Researcher: The target is a HEPN domain-containing protein from Kingella, possibly just one domain of it: MAAMNARDFLDYAQKQTGQSEAADRSAASRAYYAVYHACLDYAMVQGFDFSPFLHGGYHSQLIRFYTEHGNRQYRAIGKTLKQMRDCRVMADYALEAPFPVARAHNQIRQAVALLGTLEKLAAG

The starting design is a 67-residue minibinder: SSYEEELAESERNIGRLRVLLREFYRLTSDPERRGEVWQLLGEADGPADQRRVIAELRRRIAELRAE

Computed backbone of the complex, before any changes:
């Protein structure tokens, strides 16, 4: 079987929404995971590499690559990725907080928009 | 392992972390201690990171029980 791309995973995640709160949380988490790896792949093509000497883990380093970049589209990607990471952490671990289906839908919408931005950058 | 196998392991590890997090919250309401754990969770994105955070959370639980 051919490797699934980020859009295939988002389509799958979208289909899970509306089934239950657990499914909505899973969809939000999977949407972030898909775009995190897409952003990482693009960043590595642009020369990004993780450093043991920088503060923060892999997600923080990747987000900073985008948010501290001179290109404003990169900065927009970084801002969105950080918001989506925060949503993913809430989806995975904020067990006492409600997680409305609209939050899962917004996470997927942000993921689709972010992938669109990456595709335009890669083309240009 | 395949992306699907990685996701399946990650979901199992998230379940383990949820159980440990409930126990951690039962043992302490200290916002500094809870914030440190929350930061660790925000940096764990795959099975290897999650295994490290599982081990660290177990260690912190053991320390709280010894207090």
């Amino acid at each position: 079987m051919a490797a699934m791309n980020a859009r295939d995973f988002l389509d799958y995640a979208q289909k899970q929404t509306g089934q239950s709160e657990a499914a909505d949380r899973s969809a939000a988490s999977r949407a972030y995971y898909a775009v995190y790896h897409a952003c990482l792949d693009y960043a590595m093509v642009q020369g990004f590499d993780f450093s043991p000497f920088l503060h923060g883990g892999y997600h923080s380093q990747l987000i900073r690559f985008y948010t501290e970049h001179g290109n404003r589209q990169y900065r927009a990607i970084g801002k969105t990725l950080k918001q989506m990471r925060d949503c993913r952490v809430m989806a995975d671990y904020a067990l006492e907080a409600p997680f409305p289906v609209a939050r899962a839908h917004n996470q997927i919408r942000q993921a689709v928009a972010l992938l669109g931005t990456l595709e335009k950058l890669a083309a240009g | 392992s395949s992306y699907e196998e990685e996701l399946a392991e990650s979901e199992r590890n998230i379940g383990r972390l949820r159980v440990l997090l409930r126990e951690f919250y039962r043992l302490t309401s200290d916002p500094e201690r809870r914030g440190e754990v929350w930061q660790l969770l925000g940096e764990a994105d795959g099975p290897a990171d999650q295994r490290r955070v599982i081990a660290e959370l177990r260690r912190r639980i053991a320390e709280l029980r010894a207090e």

Where does it sit?

Modeller: On a mostly helical surface that includes target Phe9, Arg30, Tyr33, His37, His59 and the stretch from Arg85 to Tyr93, followed by a loop from Ala94 to Glu96. All the structures and outcomes here are a model's predictions, plausible but untested by experiment.

Researcher: The first trial makes binder substitutions E6D, R22N and L41Q. Glu6 hydrogen-bonds to target Tyr33, Arg22 touches target Leu95, and Leu41 lies against target Tyr93 while its backbone bonds to Arg88. Is the binder predicted to become less sticky?

Modeller: Yes, much less, and no reliable binding position emerges. Polar glutamine may cover the Tyr93 ring poorly, though any of the three could be responsible.

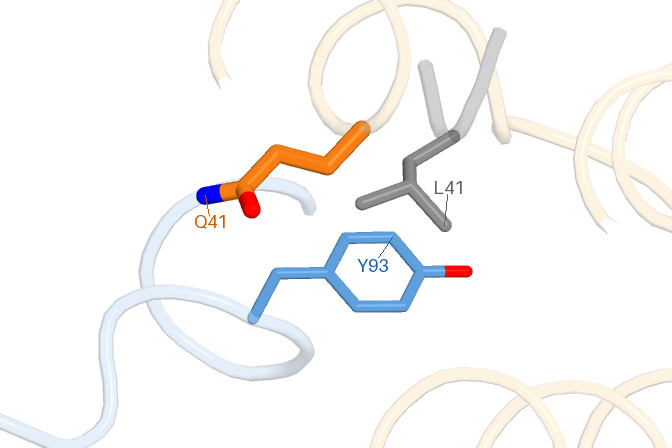
L41Q beside target Tyr93, with the old side chain gray, the new one orange and target residues blue. In every panel, a dashed line is a polar contact in that particular model; the text follows the consensus of the predictions, so the two can differ.

Researcher: Binder Leu7 rests on target Phe9 and Tyr33. With L7K and L41I, would predicted binding get stronger?

Modeller: No, it would weaken sharply, with no convincing placement. Lysine brings charge to an aromatic patch, and isoleucine's branching may not fit where leucine does.

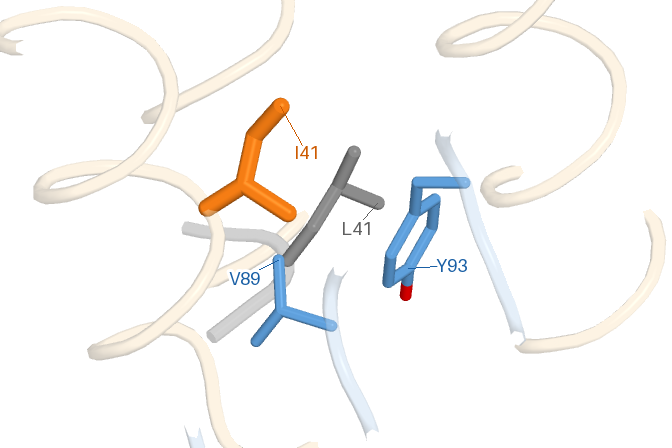
L41I with target Val89 and Tyr93.

Researcher: Binder Ile14 sits against target Asp92 and Tyr93, and binder Leu21 grazes that tyrosine. Following I14M, L21A and L41D, how does the binder compare with the parent sequence, our best so far?

Modeller: It is predicted to bind far worse, and its position is uncertain. All three alter the nonpolar cover around Tyr93, and burying an aspartate there is probably costly.

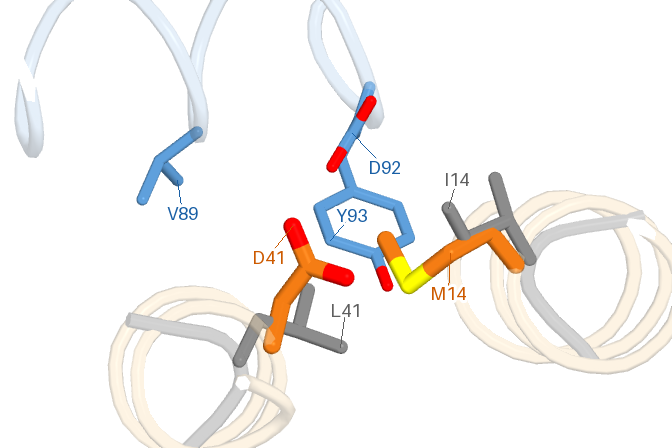
L41D and I14M, overlaid on the earlier pose, with target Val89, Asp92 and Tyr93.

Researcher: Next come Y3M, E6Q and E43N. Binder Tyr3 contacts target Phe9, Glu6 bonds to target Tyr33, and Glu43 bonds to the backbone of target Gly57. Does the model make it less sticky?

Modeller: Yes, less sticky. Met3 and Asn43 still touch their partners, but the hydrogen bonds from positions 6 and 43 disappear, which may explain the decline.

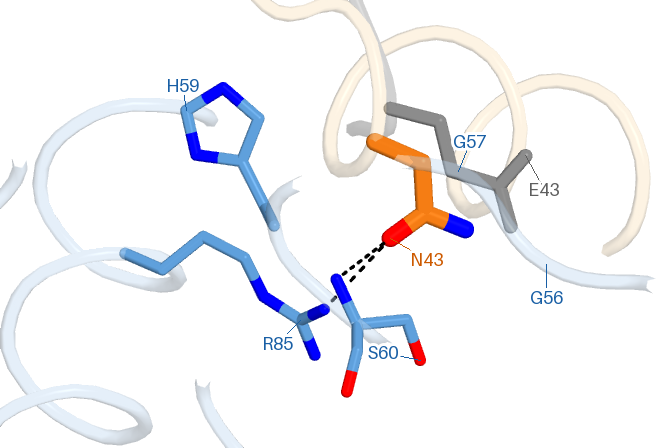
E43N near target Gly57, His59 and Arg85.

Researcher: Binder Glu11 forms a salt bridge with target Arg30, and Ile14 covers target Tyr93. Would E11D with I14H strengthen predicted binding?

Modeller: No, it would become far weaker, without a dependable pose. Aspartate has less reach, and histidine may be too polar to replace isoleucine.

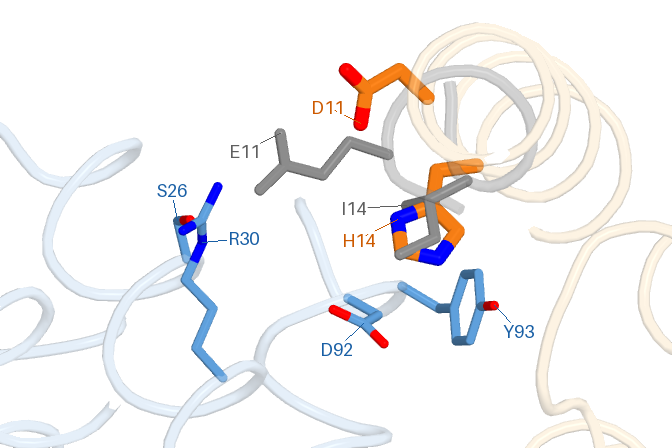
I14H and E11D with target Arg30, Asp92 and Tyr93.

Researcher: Binder Arg18 bonds to the backbone of target Asp92 and touches Leu95, while binder Leu7 meets the aromatic patch. How does L7V with R18S compare?

Modeller: Modelled binding is much worse. The binder shifts, Val7 has no lasting contact, and Ser18 bonds to the target's Tyr93 backbone instead. The Arg30 salt bridge also goes. The shorter side chains probably cannot hold the original arrangement.

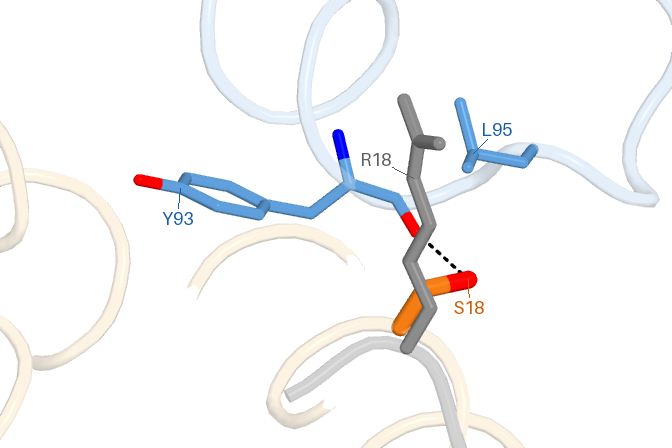
R18S with target Tyr93 and Leu95, the old binder overlaid on the new pose.

Researcher: E11Q, I14Y and R22V change the binder residues facing target Arg30, Tyr93 and Leu95, respectively. Is it predicted to lose stickiness?

Modeller: Yes, a great deal, and the model cannot place it with confidence. Glutamine gives up the charge pairing, and tyrosine may be too bulky at position 14.

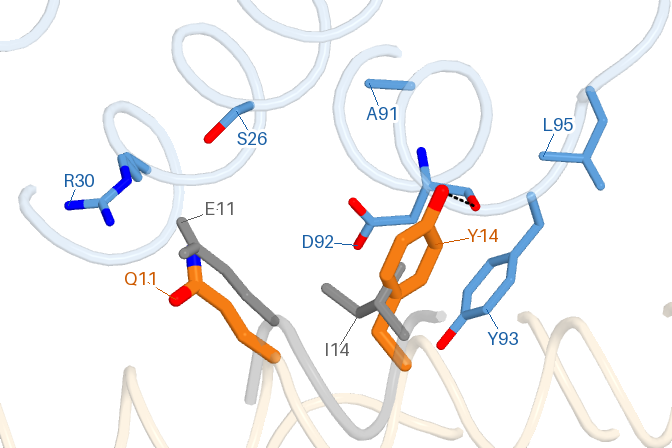
I14Y and E11Q with target Arg30, Asp92 and Tyr93.

Researcher: Binder loop residue Asp45 touches target His59, and Ile14 and Leu21 flank target Tyr93. With I14S, L21W and D45F, would predicted binding get stronger?

Modeller: No, far weaker, with no trustworthy pose. Serine removes nonpolar surface, and either new ring could crowd the interface.

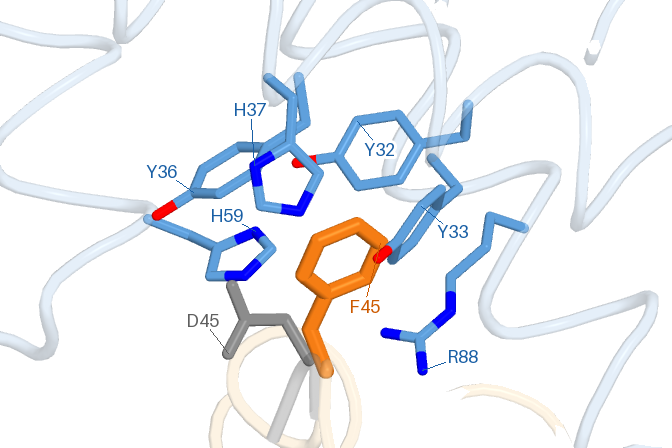
D45F near target Tyr33, His59 and Arg88.

Researcher: R18H and L21S replace the binder's link to the target Asp92 backbone and its light touch on Tyr93. How does that compare with the parent sequence?

Modeller: It is expected to bind far worse, and finds no clear position. Both side chains are shorter, perhaps leaving the region around target Leu95 poorly covered.

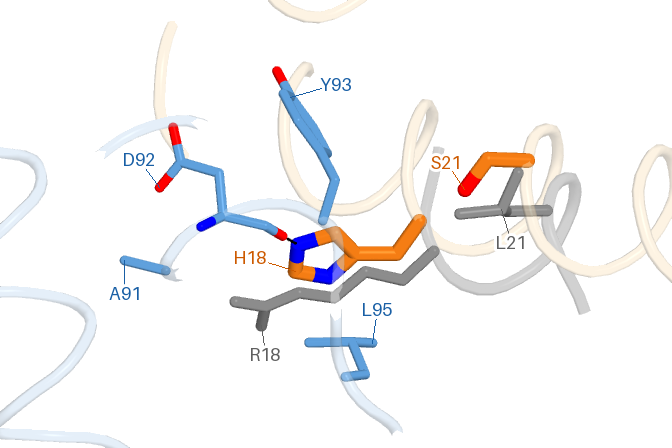
R18H and L21S with target Asp92, Tyr93 and Leu95.

Researcher: Now E11Y and G42Y. Binder Glu11 pairs with target Arg30, and the Gly42 backbone bonds to target Arg88. Does predicted stickiness fall?

Modeller: No, it rises, and this becomes the parent sequence. The pose shifts. Tyr11 hydrogen-bonds to target Ser29 and lies against Arg30 and Tyr33. Tyr42 bonds to target Lys82 and Asp86 and covers Val89. Rings that both pack and hydrogen-bond seem to outweigh the lost salt bridge, though neither substitution is tested alone.

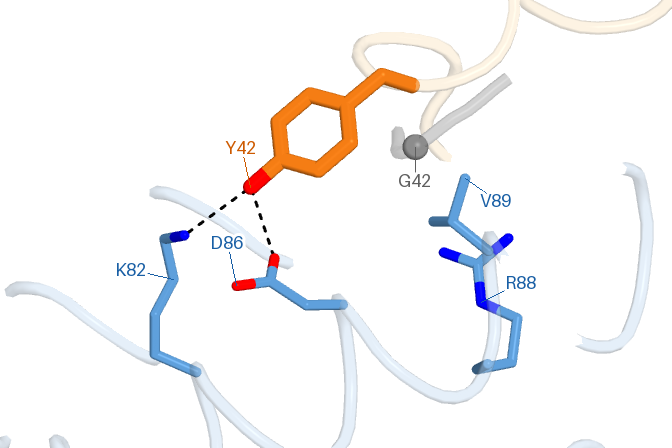
G42Y with target Lys82, Asp86, Arg88 and Val89.

Researcher: Binder Tyr3 now touches target His37, and Ile14 still meets target Asp92 and Tyr93. Would Y3F with I14R strengthen modelled binding?

Modeller: No, it would weaken greatly. Phe3 keeps its contact, and Arg14 gains a salt bridge to target Asp92 and a bond to Ser29. But it leaves Tyr93, and binder Tyr11 loses Ser29. The arginine may be displacing more useful interactions.

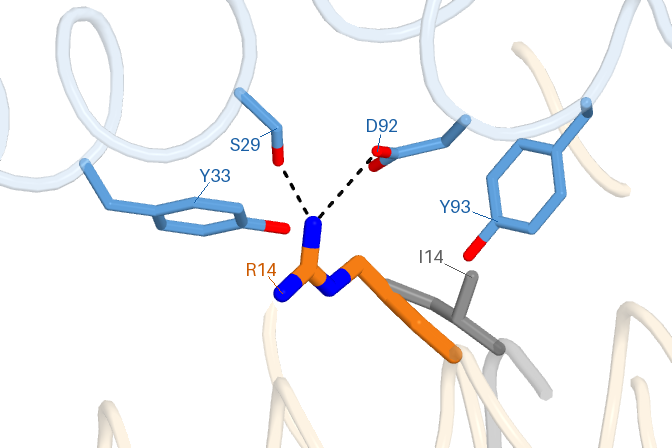
I14R with target Ser29, Tyr33, Asp92 and Tyr93.

Researcher: Binder Arg22 brushes target Leu95, Arg34 pairs with target Glu96, and Leu41 lies on target Tyr93. How does the binder fare after R22Y, R34I and L41M?

Modeller: Far worse in the prediction, with no credible pose. Isoleucine cannot make that salt bridge, and flexible methionine may fit less snugly than leucine.

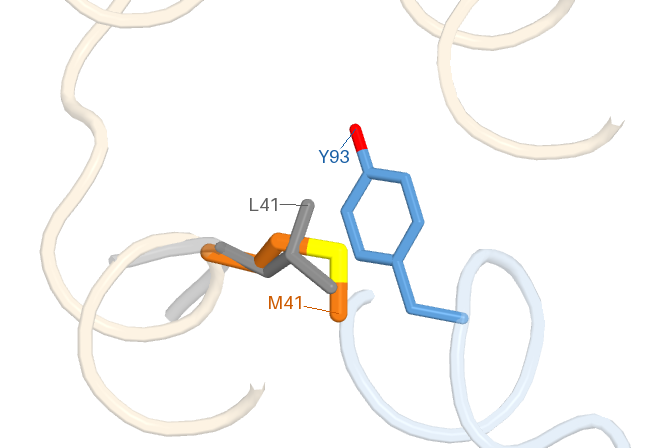
L41M beside target Tyr93.

Researcher: Take E4M, R18Y and D45P. Binder Glu4 has no regular partner, Arg18 bonds to the target Asp92 backbone, and Asp45 now pairs with target Arg85 and contacts Gly57 and His59. Is it predicted to be less sticky?

Modeller: Yes, far less, and its placement is unresolved. Proline removes a charge and constrains the loop, while tyrosine may not reproduce arginine's backbone bond.

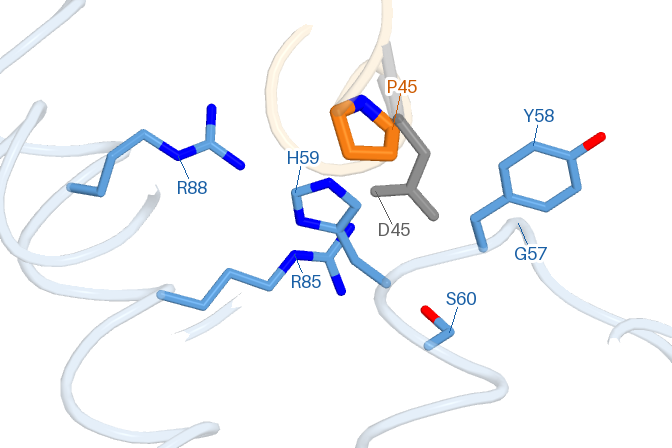
D45P, overlaid on the earlier pose, with target Gly57, His59 and Arg85.

Researcher: Binder Tyr3 touches target His37, and Leu7 touches target Tyr33. With Y3F and L7W, would predicted binding get stronger?

Modeller: No, it would stay about the same, so the parent sequence stands. Both new rings reach target Phe9 and Tyr33, but binder Tyr11 loses Ser29, possibly cancelling the gain. This also points to I14R as the likelier problem in its pairing with Y3F.

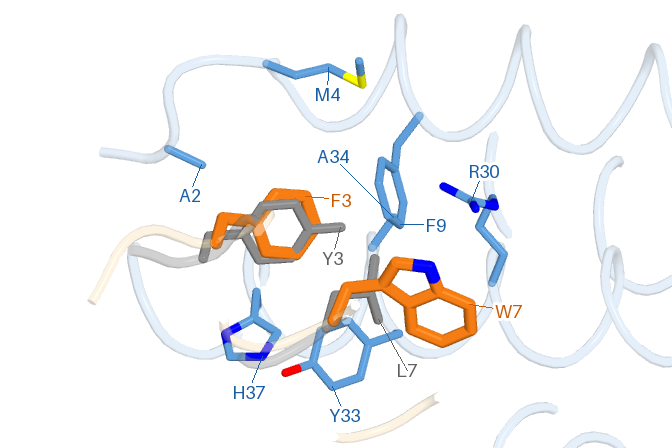
Y3F and L7W with target Phe9, Tyr33 and His37, the old binder overlaid on the new pose.

Researcher: Binder Ser10 skims target Tyr33, Tyr25 rests on target Glu96, and Tyr3 meets target His37. How does Y3M with S10A and Y25K compare?

Modeller: It is predicted to bind worse. Met3 keeps His37, Ala10 makes no lasting contact, and Lys25 hardly reaches Glu96 despite its opposite charge. Binder Leu21 also leaves target Tyr93 and Leu95, so reduced packing is a plausible cause.

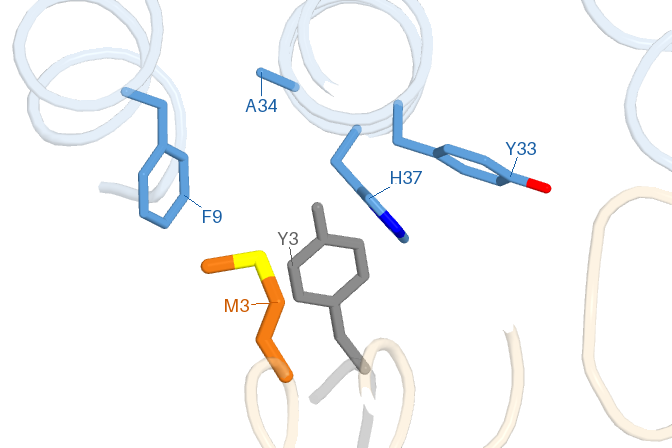
Y3M with target Phe9, Tyr33 and His37.

Researcher: Consider L7A, Y11E and Y42E. Binder Leu7 touches target Tyr33, Tyr11 holds target Ser29 and Arg30, and Tyr42 bonds to target Lys82 and Asp86. Does the model find it less sticky?

Modeller: Yes, much less. Glu11 restores the Arg30 salt bridge and Glu42 still touches target Val89, but the tyrosines' hydrogen bonds go and Ala7 only grazes Arg30. Charge pairing apparently cannot replace so much lost surface.

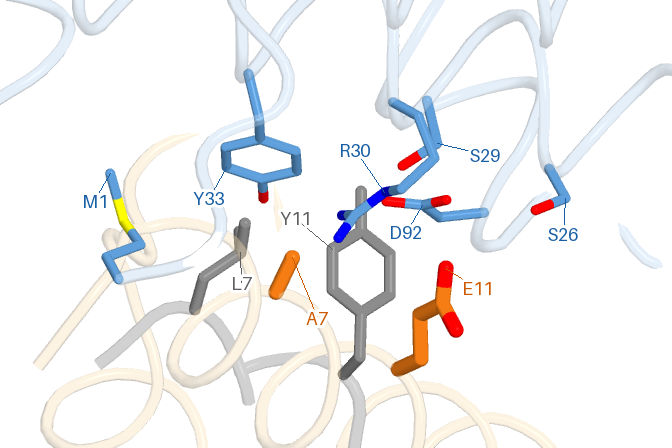
Y11E and L7A with target Ser29, Arg30 and Tyr33.

Researcher: What about Y3F, E6Y and W38F? Binder Tyr3 meets target His37, Glu6 now lacks a stable partner, and Trp38 covers target Val89, Met90, Tyr93 and Ala94. Would predicted binding get stronger?

Modeller: Yes, and this is the new parent sequence. Phe3 spreads across target Phe9, Tyr33, Ala34 and His37. Tyr6 lies on Tyr33 and hydrogen-bonds to target His59, while Phe38 keeps the tryptophan's partners. Putting position 6 to use may help, but the credit cannot be divided.

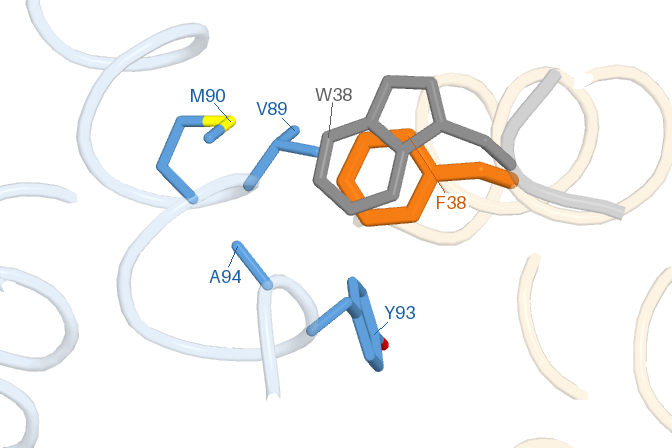
W38F with target Val89, Met90, Tyr93 and Ala94.

Researcher: Binder Leu7 contacts target Phe9 and Tyr33, Ser10 skims that tyrosine, and Gly46 just reaches target His59. Following L7W, S10L and G46E, how does it compare?

Modeller: It is predicted to bind better, and all three carry forward. Trp7 keeps both aromatic partners, Leu10 settles on Tyr33, and Glu46 hydrogen-bonds to His59, while binder Tyr6 switches to target His37. L7W gave no clear gain in its earlier pairing, so the other substitutions or the new surroundings probably matter.

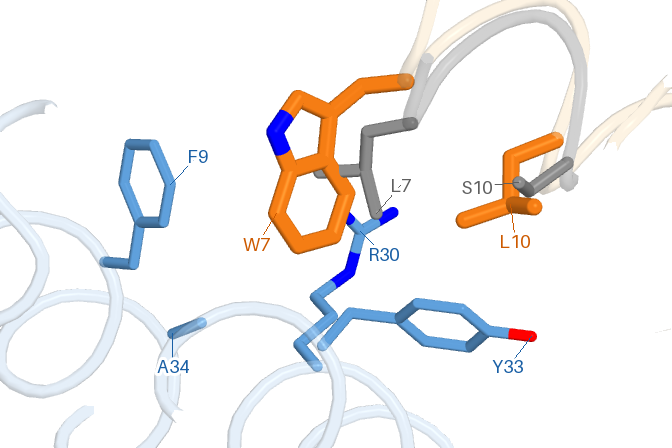
L7W and S10L with target Phe9, Arg30 and Tyr33.

Researcher: Now Y11D, L17M and R18H. Binder Tyr11 bonds to target Ser29 and Arg30, and Leu17 touches target Tyr93. Binder Arg18 spans target Asp92, Tyr93 and Leu95, close to the similarly charged target Arg25. Does predicted stickiness drop?

Modeller: Yes, it drops. Asp11 pairs with Arg30, Met17 keeps Tyr93, and His18 keeps the Asp92 backbone bond. However, the Ser29 bonds go, and binder positions 14, 18 and 21 lose Tyr93. That probably outweighs any relief from charge repulsion.

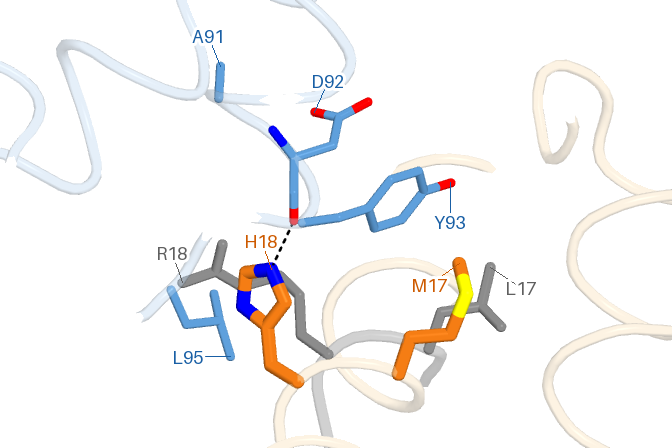
R18H and L17M with target Asp92, Tyr93 and Leu95.

Researcher: Which design is best overall?

Modeller: The one carrying Y3F, E6Y, L7W, S10L, E11Y, W38F, G42Y and G46E. It has a confidently modelled interface and is predicted to bind far better than the starting design: SSFEEYWAELYRNIGRLRVLLREFYRLTSDPERRGEVFQLLYEADEPADQRRVIAELRRRIAELRAE

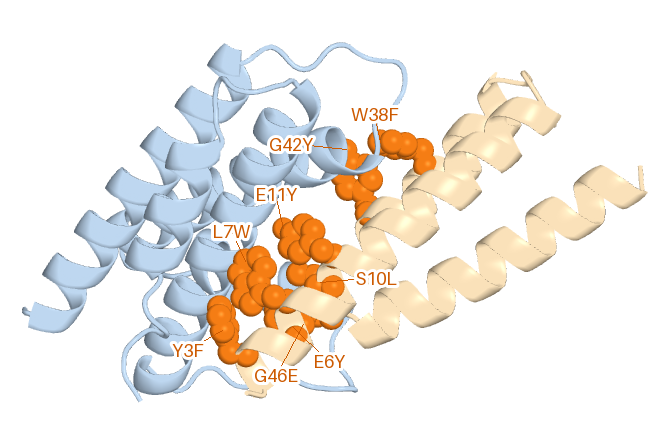
The final complex, with the target pale blue, the binder pale orange and side chains that differ from the start as orange spheres.

Researcher: So what does this target want from a binder?

Modeller: The predictions favor broad, mostly nonpolar coverage of two patches. Around target Phe9, Tyr33 and His37, they favor aromatic side chains at binder positions 3, 6 and 7, leucine at 10, and a tyrosine at 11 that hydrogen-bonds to target Ser29. Around target Val89, Tyr93 and Leu95, they favor binder Ile14, Leu17, Leu21 and Leu41, with rings at 38 and 42.

Polar contacts complete the modelled interface: binder Arg18 with the target Asp92 backbone, binder Arg34 with target Glu96, binder Asp45 with target Arg85 and Arg88, and binder Glu46 with target His59.

The predictions discourage shrinking position 7 or trading ring packing at 11 for a salt bridge. Every variant that replaces binder Ile14, Arg18 or Leu41 also fares worse, even with similar side chains. Those substitutions always come with others, so the case for keeping these residues rests on a repeated pattern rather than isolated tests.